# Fitting a minibinder to arsenate reductase

A lone cysteine sits in one of this protein's surface helices, within a site rich in arginine, lysine, serine and threonine. The target is arsenate reductase from a Gammaproteobacteria bacterium, and the binder is a 94-residue miniprotein. The structures and effects described here come from a prediction model, and real binding may differ.

Target sequence: MLRLYGIKNCDSVKKAVKQLNEQQTPYEFVDLKQVTLDTALLKDWLSQQPKQLVNKRSTTYRSVKADWLAAEERNDRDAHIVILQNNPTLIKRPVIQKDDGTIIVGFDAETYQQL

Starting binder: MKYKIKKLKYKDDRAYIEAEDENGNELPAEWDGDDNEIVVDLKDGLLFVGKKNGKLKAVFKDDKTDEYRSVTLKSSAEGDLDDTKDLIIKLLEQ

Structure prediction before any mutation:
Amino acid sequence: MLRLYGIKNCDSVKKAVKQLNEQQTPYEFVDLKQVTLDTALLKDWLSQQPKQLVNKRSTTYRSVKADWLAAEERNDRDAHIVILQNNPTLIKRPVIQKDDGTIIVGFDAETYQQL
Amino acid sequence: MKYKIKKLKYKDDRAYIEAEDENGNELPAEWDGDDNEIVVDLKDGLLFVGKKNGKLKAVFKDDKTDEYRSVTLKSSAEGDLDDTKDLIIKLLEQ
């Protein structure tokens, strides 16, 4: 069972839901406004998608950019995790997590066709 | 370069936007429900349009410099963002 993390009223999430429904691909929706992502999960997600996990197309990123880049320069993954925990809206939506634990970050129609 | 917001409407806890470049070409736009803002793809960067303290706020991110600046949105009416308005956005260095 796929898990789709997101917020339903985001356009990218709506596109993902529409395509999964059209494909009849089963999934569980996880509302990012209703959950807190733990450290172990975020470490795993960041290790899988270190460059794509962060939504740099947001004004939230503006507020943390200096700290994020400083931690990146130091290779400080623990600092990145703390930033994500304090600013969960930095996580690029949607995120699909498959049963084997692999993730897909963001909506891409071609990639979703393989699901 | 001037861009035109033809419509900005709030309904069902989100905003909808129709925007065009100066040649009338539709600009891609996406609602980001996490930040409660619309992200509009401009030729030279990103325009973020959201509501803060009951007022319309816009921010431009410059692709070339990776810097952010506030943008003035012109409106024929002041008020709640629930109003539909034709707006002209001028990218200002401010």
């Amino acid at each position: 069972m796929l898990r789709l993390y997101g917020i339903k009223n985001c356009d990218s999430v709506k596109k993902a839901v529409k395509q999964l429904n059209e494909q009849q691909t089963p999934y569980e929706f996880v509302d990012l406004k209703q959950v807190t992502l733990d450290t172990a999960l975020l470490k795993d997600w960041l290790s899988q998608q270190p460059k794509q996990l962060v939504n740099k197309r947001s004004t939230t990123y503006r507020s943390v950019k200096a700290d994020w880049l400083a931690a990146e320069e130091r290779n400080d993954r623990d600092a990145h995790i703390v930033i994500l925990q304090n600013n969960p809206t930095l996580i690029k939506r949607p995120v699909i997590q498959k049963d084997d634990g692999t993730i897909i970050v963001g909506f891409d129609a071609e990639t979703y066709q393989q699901l | 370069m001037k861009y035109k917001i033809k419509k900005l409407k709030y309904k069902d806890d989100r905003a909808y936007i129709e925007a065009e470049d100066e040649n009338g070409n539709e600009l891609p736009a996406e609602w980001d429900g996490d930040d409660n803002e619309i992200v509009v793809d401009l030729k030279d960067g990103l325009l973020f349009v959201g509501k803060k303290n009951g007022k319309l706020k816009a921010v431009f991110k410059d692709d070339k410099t990776d810097e952010y600046r506030s943008v003035t949105l012109k409106s024929s009416a002041e008020g709640d963002l629930d109003d539909t308005k034709d707006l002209i956005i001028k990218l200002l260095e401010q």

In the starting model, the binder's loop around Trp31 lies beside the target's Asn9, Cys10 and Asp11. The binder's sheet covers the target's Arg57, Thr59 and Arg62. Each candidate applies its replacements to the running best and is compared with it.

## p.Glu30Asp and p.Tyr68Phe

This pair leaves predicted affinity about level, so the starting design stays. In the binder's loop, Glu30 only grazes the target. The shorter Asp30 forms a salt bridge with the target's Lys15 but also approaches its negative Asp11, and the two effects may cancel. Phe68 rests against the target's Arg62 as tyrosine does, suggesting that the ring matters more than the hydroxyl.

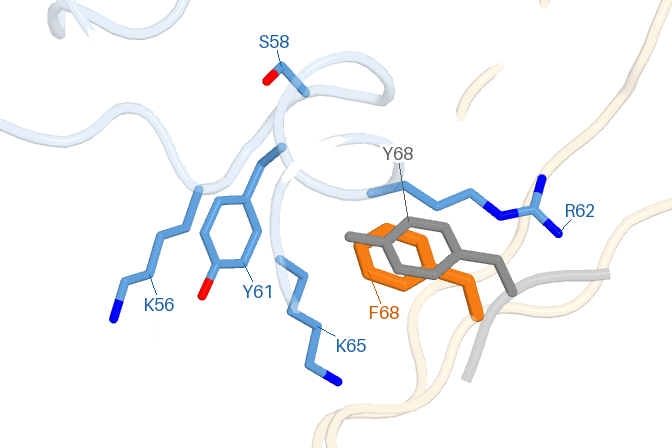
Binder p.Tyr68Phe near the target's Tyr61, Arg62 and Lys65, with the old side chain gray, the new one orange and target residues blue. Each close-up shows one of several predicted models, with close polar atoms joined by dashes; the text counts only contacts that most of the models share.

## p.Leu46Tyr and p.Phe48Tyr

With these two tyrosines, the binder is less likely to bind, by the model. Leu46 and Phe48 share the fourth strand and lie against the target's Arg57, with Phe48 also reaching its Thr59. Extra bulk and hydroxyls may fit poorly here, but the model cannot place the candidate reliably.

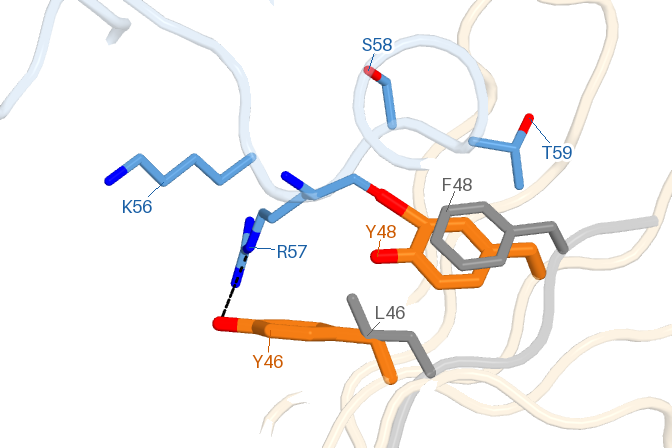
Binder p.Leu46Tyr and p.Phe48Tyr with the target's Arg57, Ser58 and Thr59.

## p.Gly33Met and p.Asp41Glu

Predicted affinity decreases sharply, and the binding position becomes uncertain. In the running best, Gly33 skims the target's Ile7, Cys10 and Lys33, where a methionine may lack room. Asp41, on the third strand, forms a salt bridge with the target's Arg57. Glutamate keeps the charge but changes its reach.

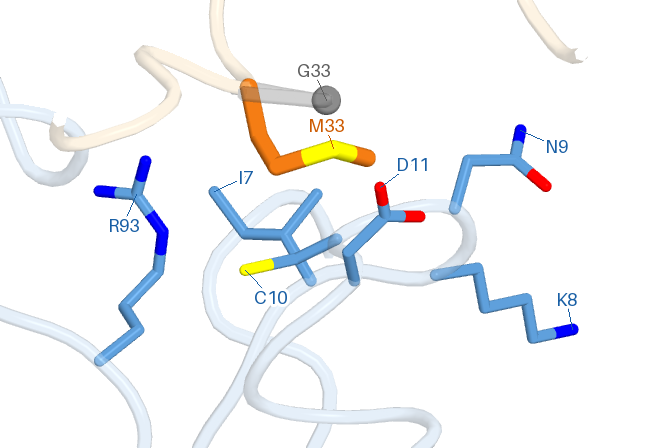
Binder p.Gly33Met among the target's Ile7, Cys10 and Arg93.

## p.Asp41Glu and p.Lys64Glu

This candidate comes out behind in the prediction, again without a dependable pose. The binder's Lys64 sits in a loop with no lasting target contact. That casts suspicion on lengthening Asp41, whose salt bridge may need the shorter side chain, although reversing a charge at position 64 could act indirectly.

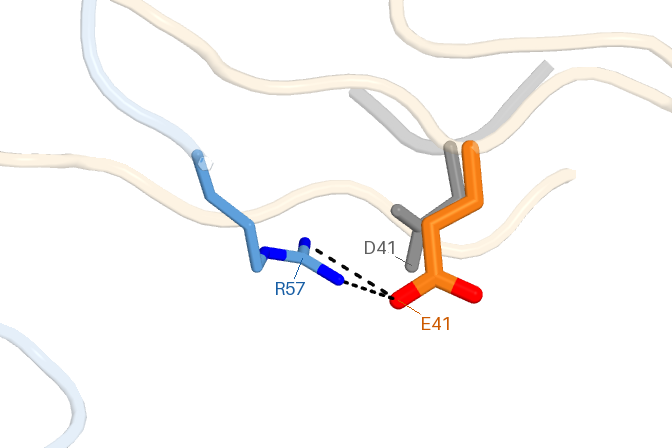
Binder p.Asp41Glu beside the target's Arg57.

## p.Asp34Glu and p.Lys52Glu

Predicted affinity increases, and this candidate becomes the running best. Asp34, in the binder's loop, simply leans on the target's Thr89. Glu34 extends farther, hydrogen bonding to the Thr89 backbone, touching the target's Ile7 and forming a salt bridge with its Arg93.

The binder's Gly33 also gains a backbone hydrogen bond with the target's Asn9. Neither lysine nor glutamate at position 52 holds a steady contact, so the longer acid at 34 is the likelier contributor, though it is not tested alone.

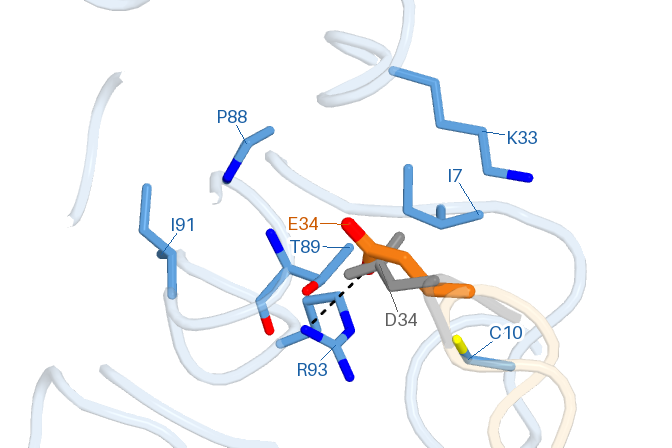
Binder p.Asp34Glu with the target's Ile7, Thr89 and Arg93.

## p.Glu34Val and p.Asp41Trp

The model rates this pair much less likely to bind. Valine cannot reproduce Glu34's salt bridge with the target's Arg93, and tryptophan cannot reproduce Asp41's with its Arg57. No convincing complex emerges, plausibly because both arginines lose an acidic partner.

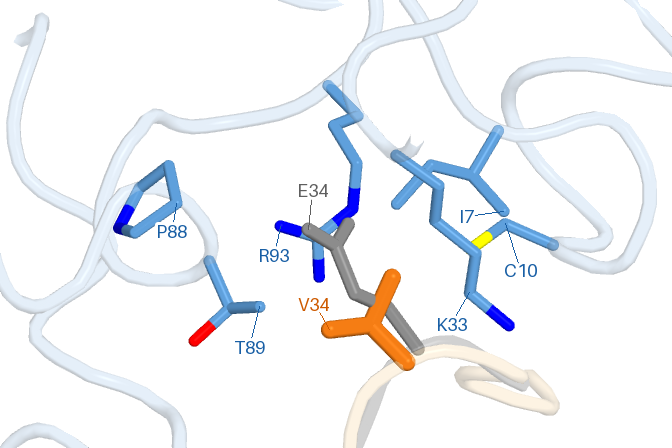
Binder p.Glu34Val near the target's Ile7, Thr89 and Arg93.

## p.Tyr68Pro and p.Ser70Ala

These replacements fall far behind in the prediction, with no trustworthy pose. On the binder's sixth strand, Tyr68 lies against the target's Arg62, which Ser70 only brushes. Proline removes the aromatic ring and a backbone hydrogen bond donor, so it may disrupt both the contact and the strand.

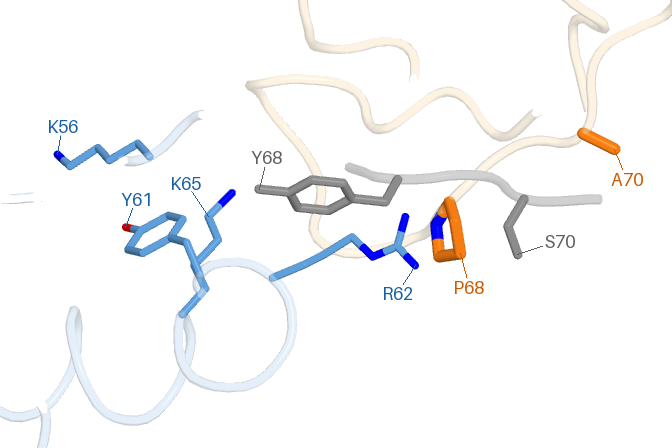
Binder p.Tyr68Pro and p.Ser70Ala near the target's Tyr61, Arg62 and Lys65.

## p.Glu30Asp and p.Trp31Gln

Predicted affinity increases greatly, making this the new running best. Beforehand, the binder's Glu30 lies against the target's Asp11 and hydrogen bonds to its Ser12 backbone. Asp30 instead forms a salt bridge with the target's Arg57. Gln31 keeps a bond from its backbone to Asp11 but gives up the backbone-to-backbone bond made by Trp31.

The binder's unchanged Asp32 trades a salt bridge with the target's Arg93 for hydrogen bonds to the Asp11 and Ser12 backbones and the Ser12 hydroxyl. Backbone amides at the beginning of a helix are good partners for a carboxylate. The loop appears to reseat, also releasing Gly33 from the target's Asn9 and Glu34 from its Ile7. Asp30 brought no net gain in the first candidate, so its value may depend on its neighbors.

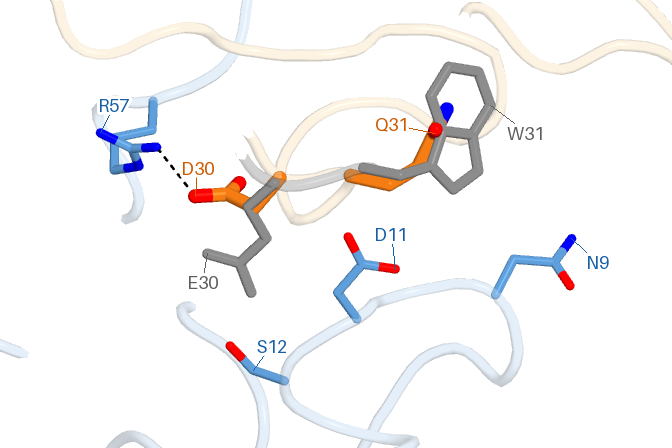
Binder p.Glu30Asp and p.Trp31Gln with the target's Asn9, Asp11, Ser12 and Arg57.

## p.Asp32Asn and p.Val39Glu

Here the binder is far less likely to bind, by the model, which finds no reliable placement. Asparagine preserves Asp32's size but removes the charge that suits the target's backbone at Asp11 and Ser12. On the third strand, Val39 rests against the target's Arg57, and glutamate would crowd another acid near Asp30 and Asp41. Either could explain the loss.

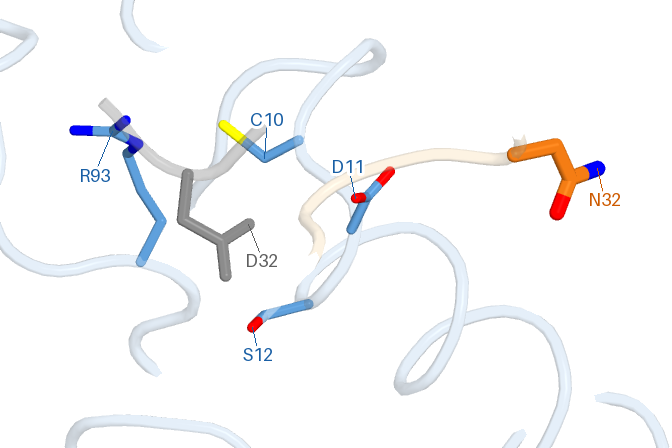
Binder p.Asp32Asn, laid onto the earlier design's pose, near the target's Cys10, Asp11 and Ser12.

## p.Ala15Val and p.Glu52Tyr

This candidate comes out ahead in the prediction and takes over as the running best. Where Glu52 makes no steady contact from the fourth strand, Tyr52 lies against the target's Thr59, whose methyl group offers a small nonpolar surface. The binder's Gln31 gains a hydrogen bond to the target's Asn9 backbone, while Asp35 loses packing against its Lys33.

Position 15, on the second strand, has no lasting target contact as alanine or valine. Valine may help by favoring the strand, so tyrosine cannot take sole credit.

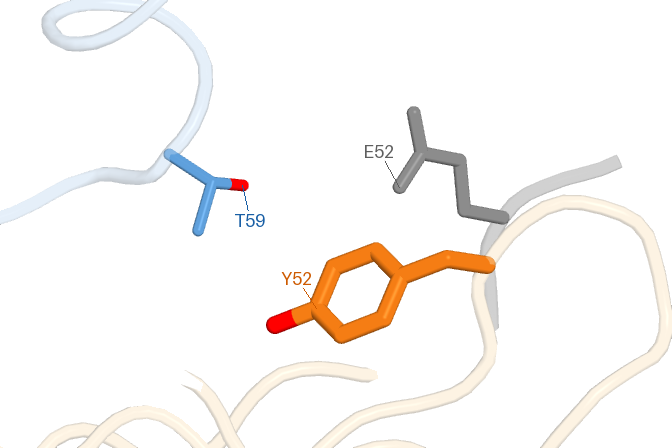
Binder p.Glu52Tyr beside the target's Thr59.

## p.Tyr52Leu and p.Tyr68Glu

Predicted affinity drops steeply, and the pose is unresolved. The binder loses the rings lying against the target's Thr59 and Arg62. Glu68 could in principle pair with that arginine, but the result hints that charge is a poor substitute for a broad aromatic face.

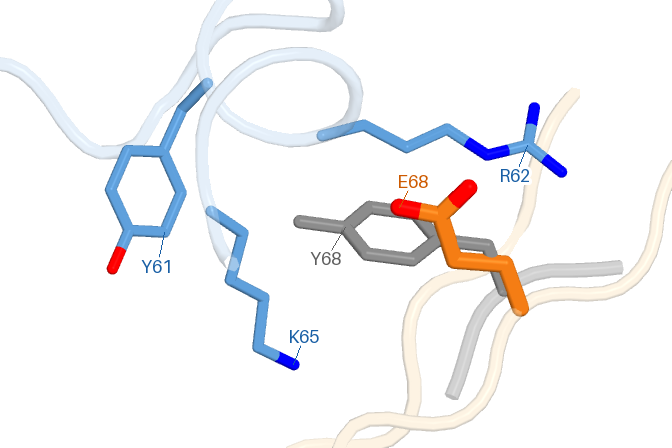
Binder p.Tyr68Glu, laid onto the earlier design's pose, near the target's Arg62 and Lys65.

## p.Arg14Lys and p.Phe48Gln

The prediction puts this pair far behind and yields no clear complex. The binder's Arg14, on the second strand, forms a salt bridge with the target's Asp11 despite sitting near its positive Lys14. Lysine keeps the charge with different geometry. The more drastic change is probably losing Phe48's ring, which now spans the target's Arg57, Ser58 and Thr59.

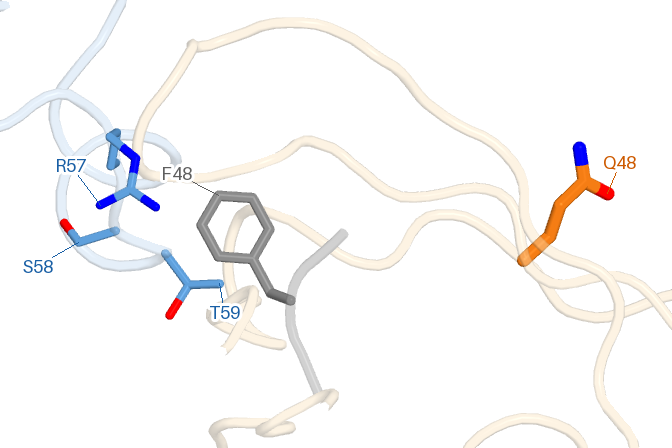
Binder p.Phe48Gln, laid onto the earlier design's pose, with the target's Arg57, Ser58 and Thr59.

## p.Phe48Tyr and p.Val59Lys

Binding becomes much less likely, by the model, and no pose is convincing. Tyr48 again adds a hydroxyl to the ring covering the target's Arg57 to Thr59. On the fifth strand, the binder's Val59 lightly touches the target's Thr59 and Arg62, and a lysine there could be repelled by the arginine.

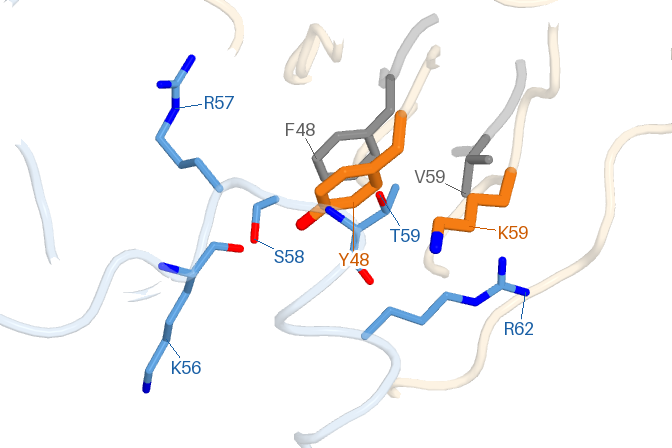
Binder p.Phe48Tyr and p.Val59Lys, laid onto the earlier design's pose, near the target's Arg57, Thr59 and Arg62.

## p.Asp35Leu and p.Asp41Gln

A large decrease in predicted affinity follows. In the loop, Asp35's salt bridge with the target's Lys33 gives way to Leu35 resting on its Thr89. Gln41 still hydrogen bonds to the target's Arg57 but lacks the charge, and the binder's Asp30 loses its bridge to that arginine too. Asp32 regains the target's Arg93, which apparently does not make up for the lost pairings.

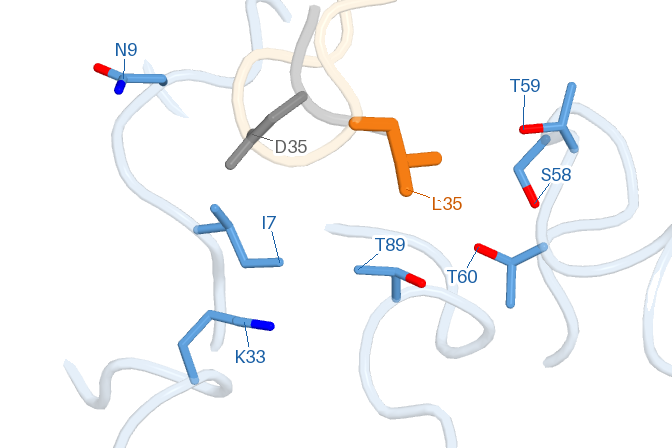
Binder p.Asp35Leu with the target's Lys33 and Thr89.

## p.Gln31Trp and p.Glu34Asn

This combination comes out far behind in the prediction. In the running best, Glu34 hydrogen bonds to the target's Ser58, Thr60 and Thr89. The shorter, neutral Asn34 keeps only Thr89 of these, and lies against the target's Ile7 and Arg93.

Trp31 recovers its original contacts with the target's Asn9 and Asp11, while the binder's Asp30 leaves Arg57 for an unfavorable spot near Asp11. The loop seems to slip back toward its earlier arrangement.

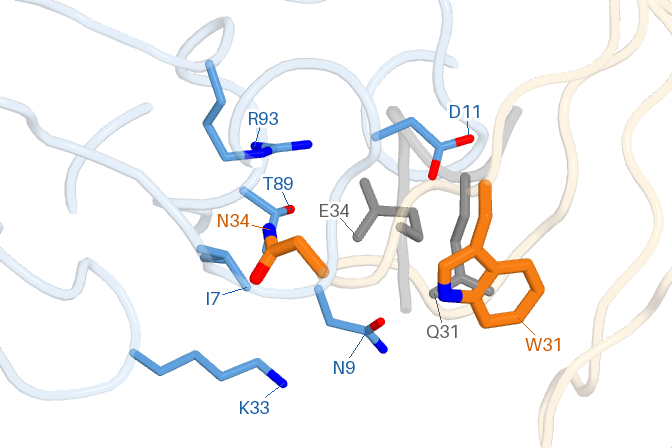
Binder p.Gln31Trp and p.Glu34Asn, with the old binder laid onto the new pose, near the target's Asn9, Asp11 and Thr89.

## p.Glu34Gln and p.Phe48Met

Predicted affinity decreases greatly. Gln34 matches glutamate's length yet keeps only the hydrogen bond to the target's Thr60, suggesting that the carboxylate helps gather the surrounding hydroxyls. Met48 still touches the target's Ser58 and Thr59 but no longer covers its Arg57. Both losses may contribute.

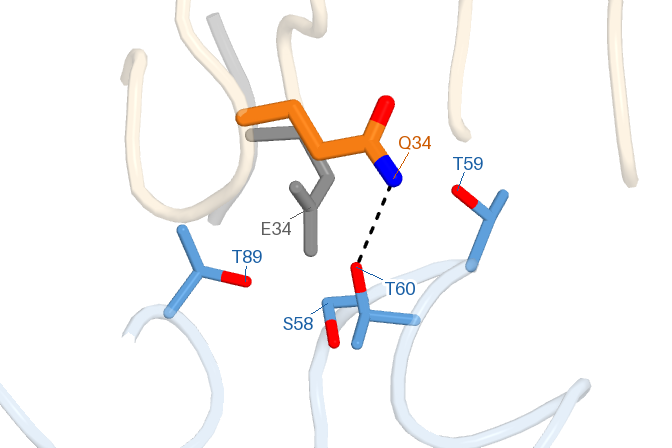
Binder p.Glu34Gln with the target's Ser58, Thr60 and Thr89.

## p.Asp41Leu and p.Tyr52Glu

The model finds this candidate far less likely to bind and cannot position it with confidence. Leu41 removes a salt bridge to the target's Arg57, and Glu52 removes the ring against its Thr59. Earlier running bests tolerated Glu52, so the lost aspartate is the stronger suspect.

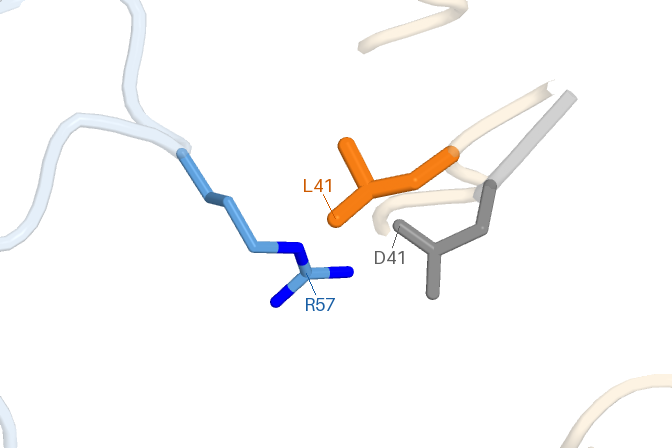
Binder p.Asp41Leu, laid onto the earlier design's pose, beside the target's Arg57.

## What this target wants

The best design overall carries p.Ala15Val, p.Glu30Asp, p.Trp31Gln, p.Asp34Glu and p.Lys52Tyr. It comes out far ahead of the start in the prediction, with a confidently modelled interface.

Final binder: MKYKIKKLKYKDDRVYIEAEDENGNELPADQDGEDNEIVVDLKDGLLFVGKYNGKLKAVFKDDKTDEYRSVTLKSSAEGDLDDTKDLIIKLLEQ

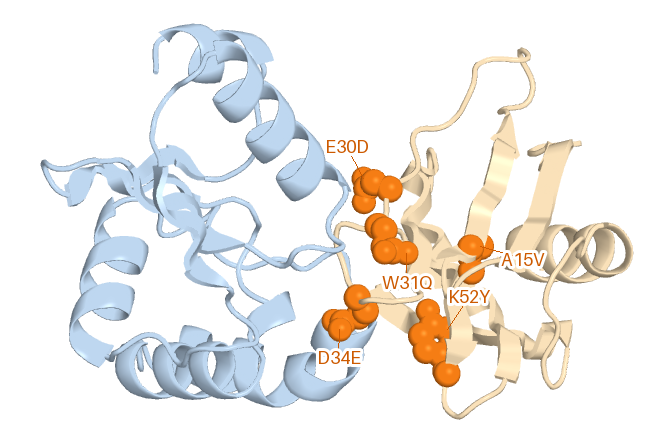
The whole final complex, with the target pale blue, the binder pale orange and side chains that differ from the start as orange spheres.

The predictions favor an acidic binder loop with side chains of particular lengths. Asp30 meets the target's Arg57, Asp32 its Asp11 and Ser12 backbone, Glu34 its Ser58, Thr60 and Thr89 hydroxyls, and Asp35 its Lys33. Between them, Gln31 is polar and Gly33 takes up little room.

On the sheet, they favor a short acid at position 41 and nonpolar Val39, Leu46 and Phe48 around the target's Arg57. Aromatic rings at 52 and 68 cover the target's Thr59 and Arg62. At the edges, the binder's Arg14 and Asp66 pair with the target's Asp11 and Lys65, though neither is tested in isolation.

The predictions discourage neutralizing the loop's acids, enlarging Gly33, putting proline in the sixth strand or adding positive charge near the target's Arg62. Every candidate that replaces Asp41 or Phe48 falls behind, even with similar side chains. Because all replacements come in pairs, these preferences are inferences, firmest where the same pattern recurs.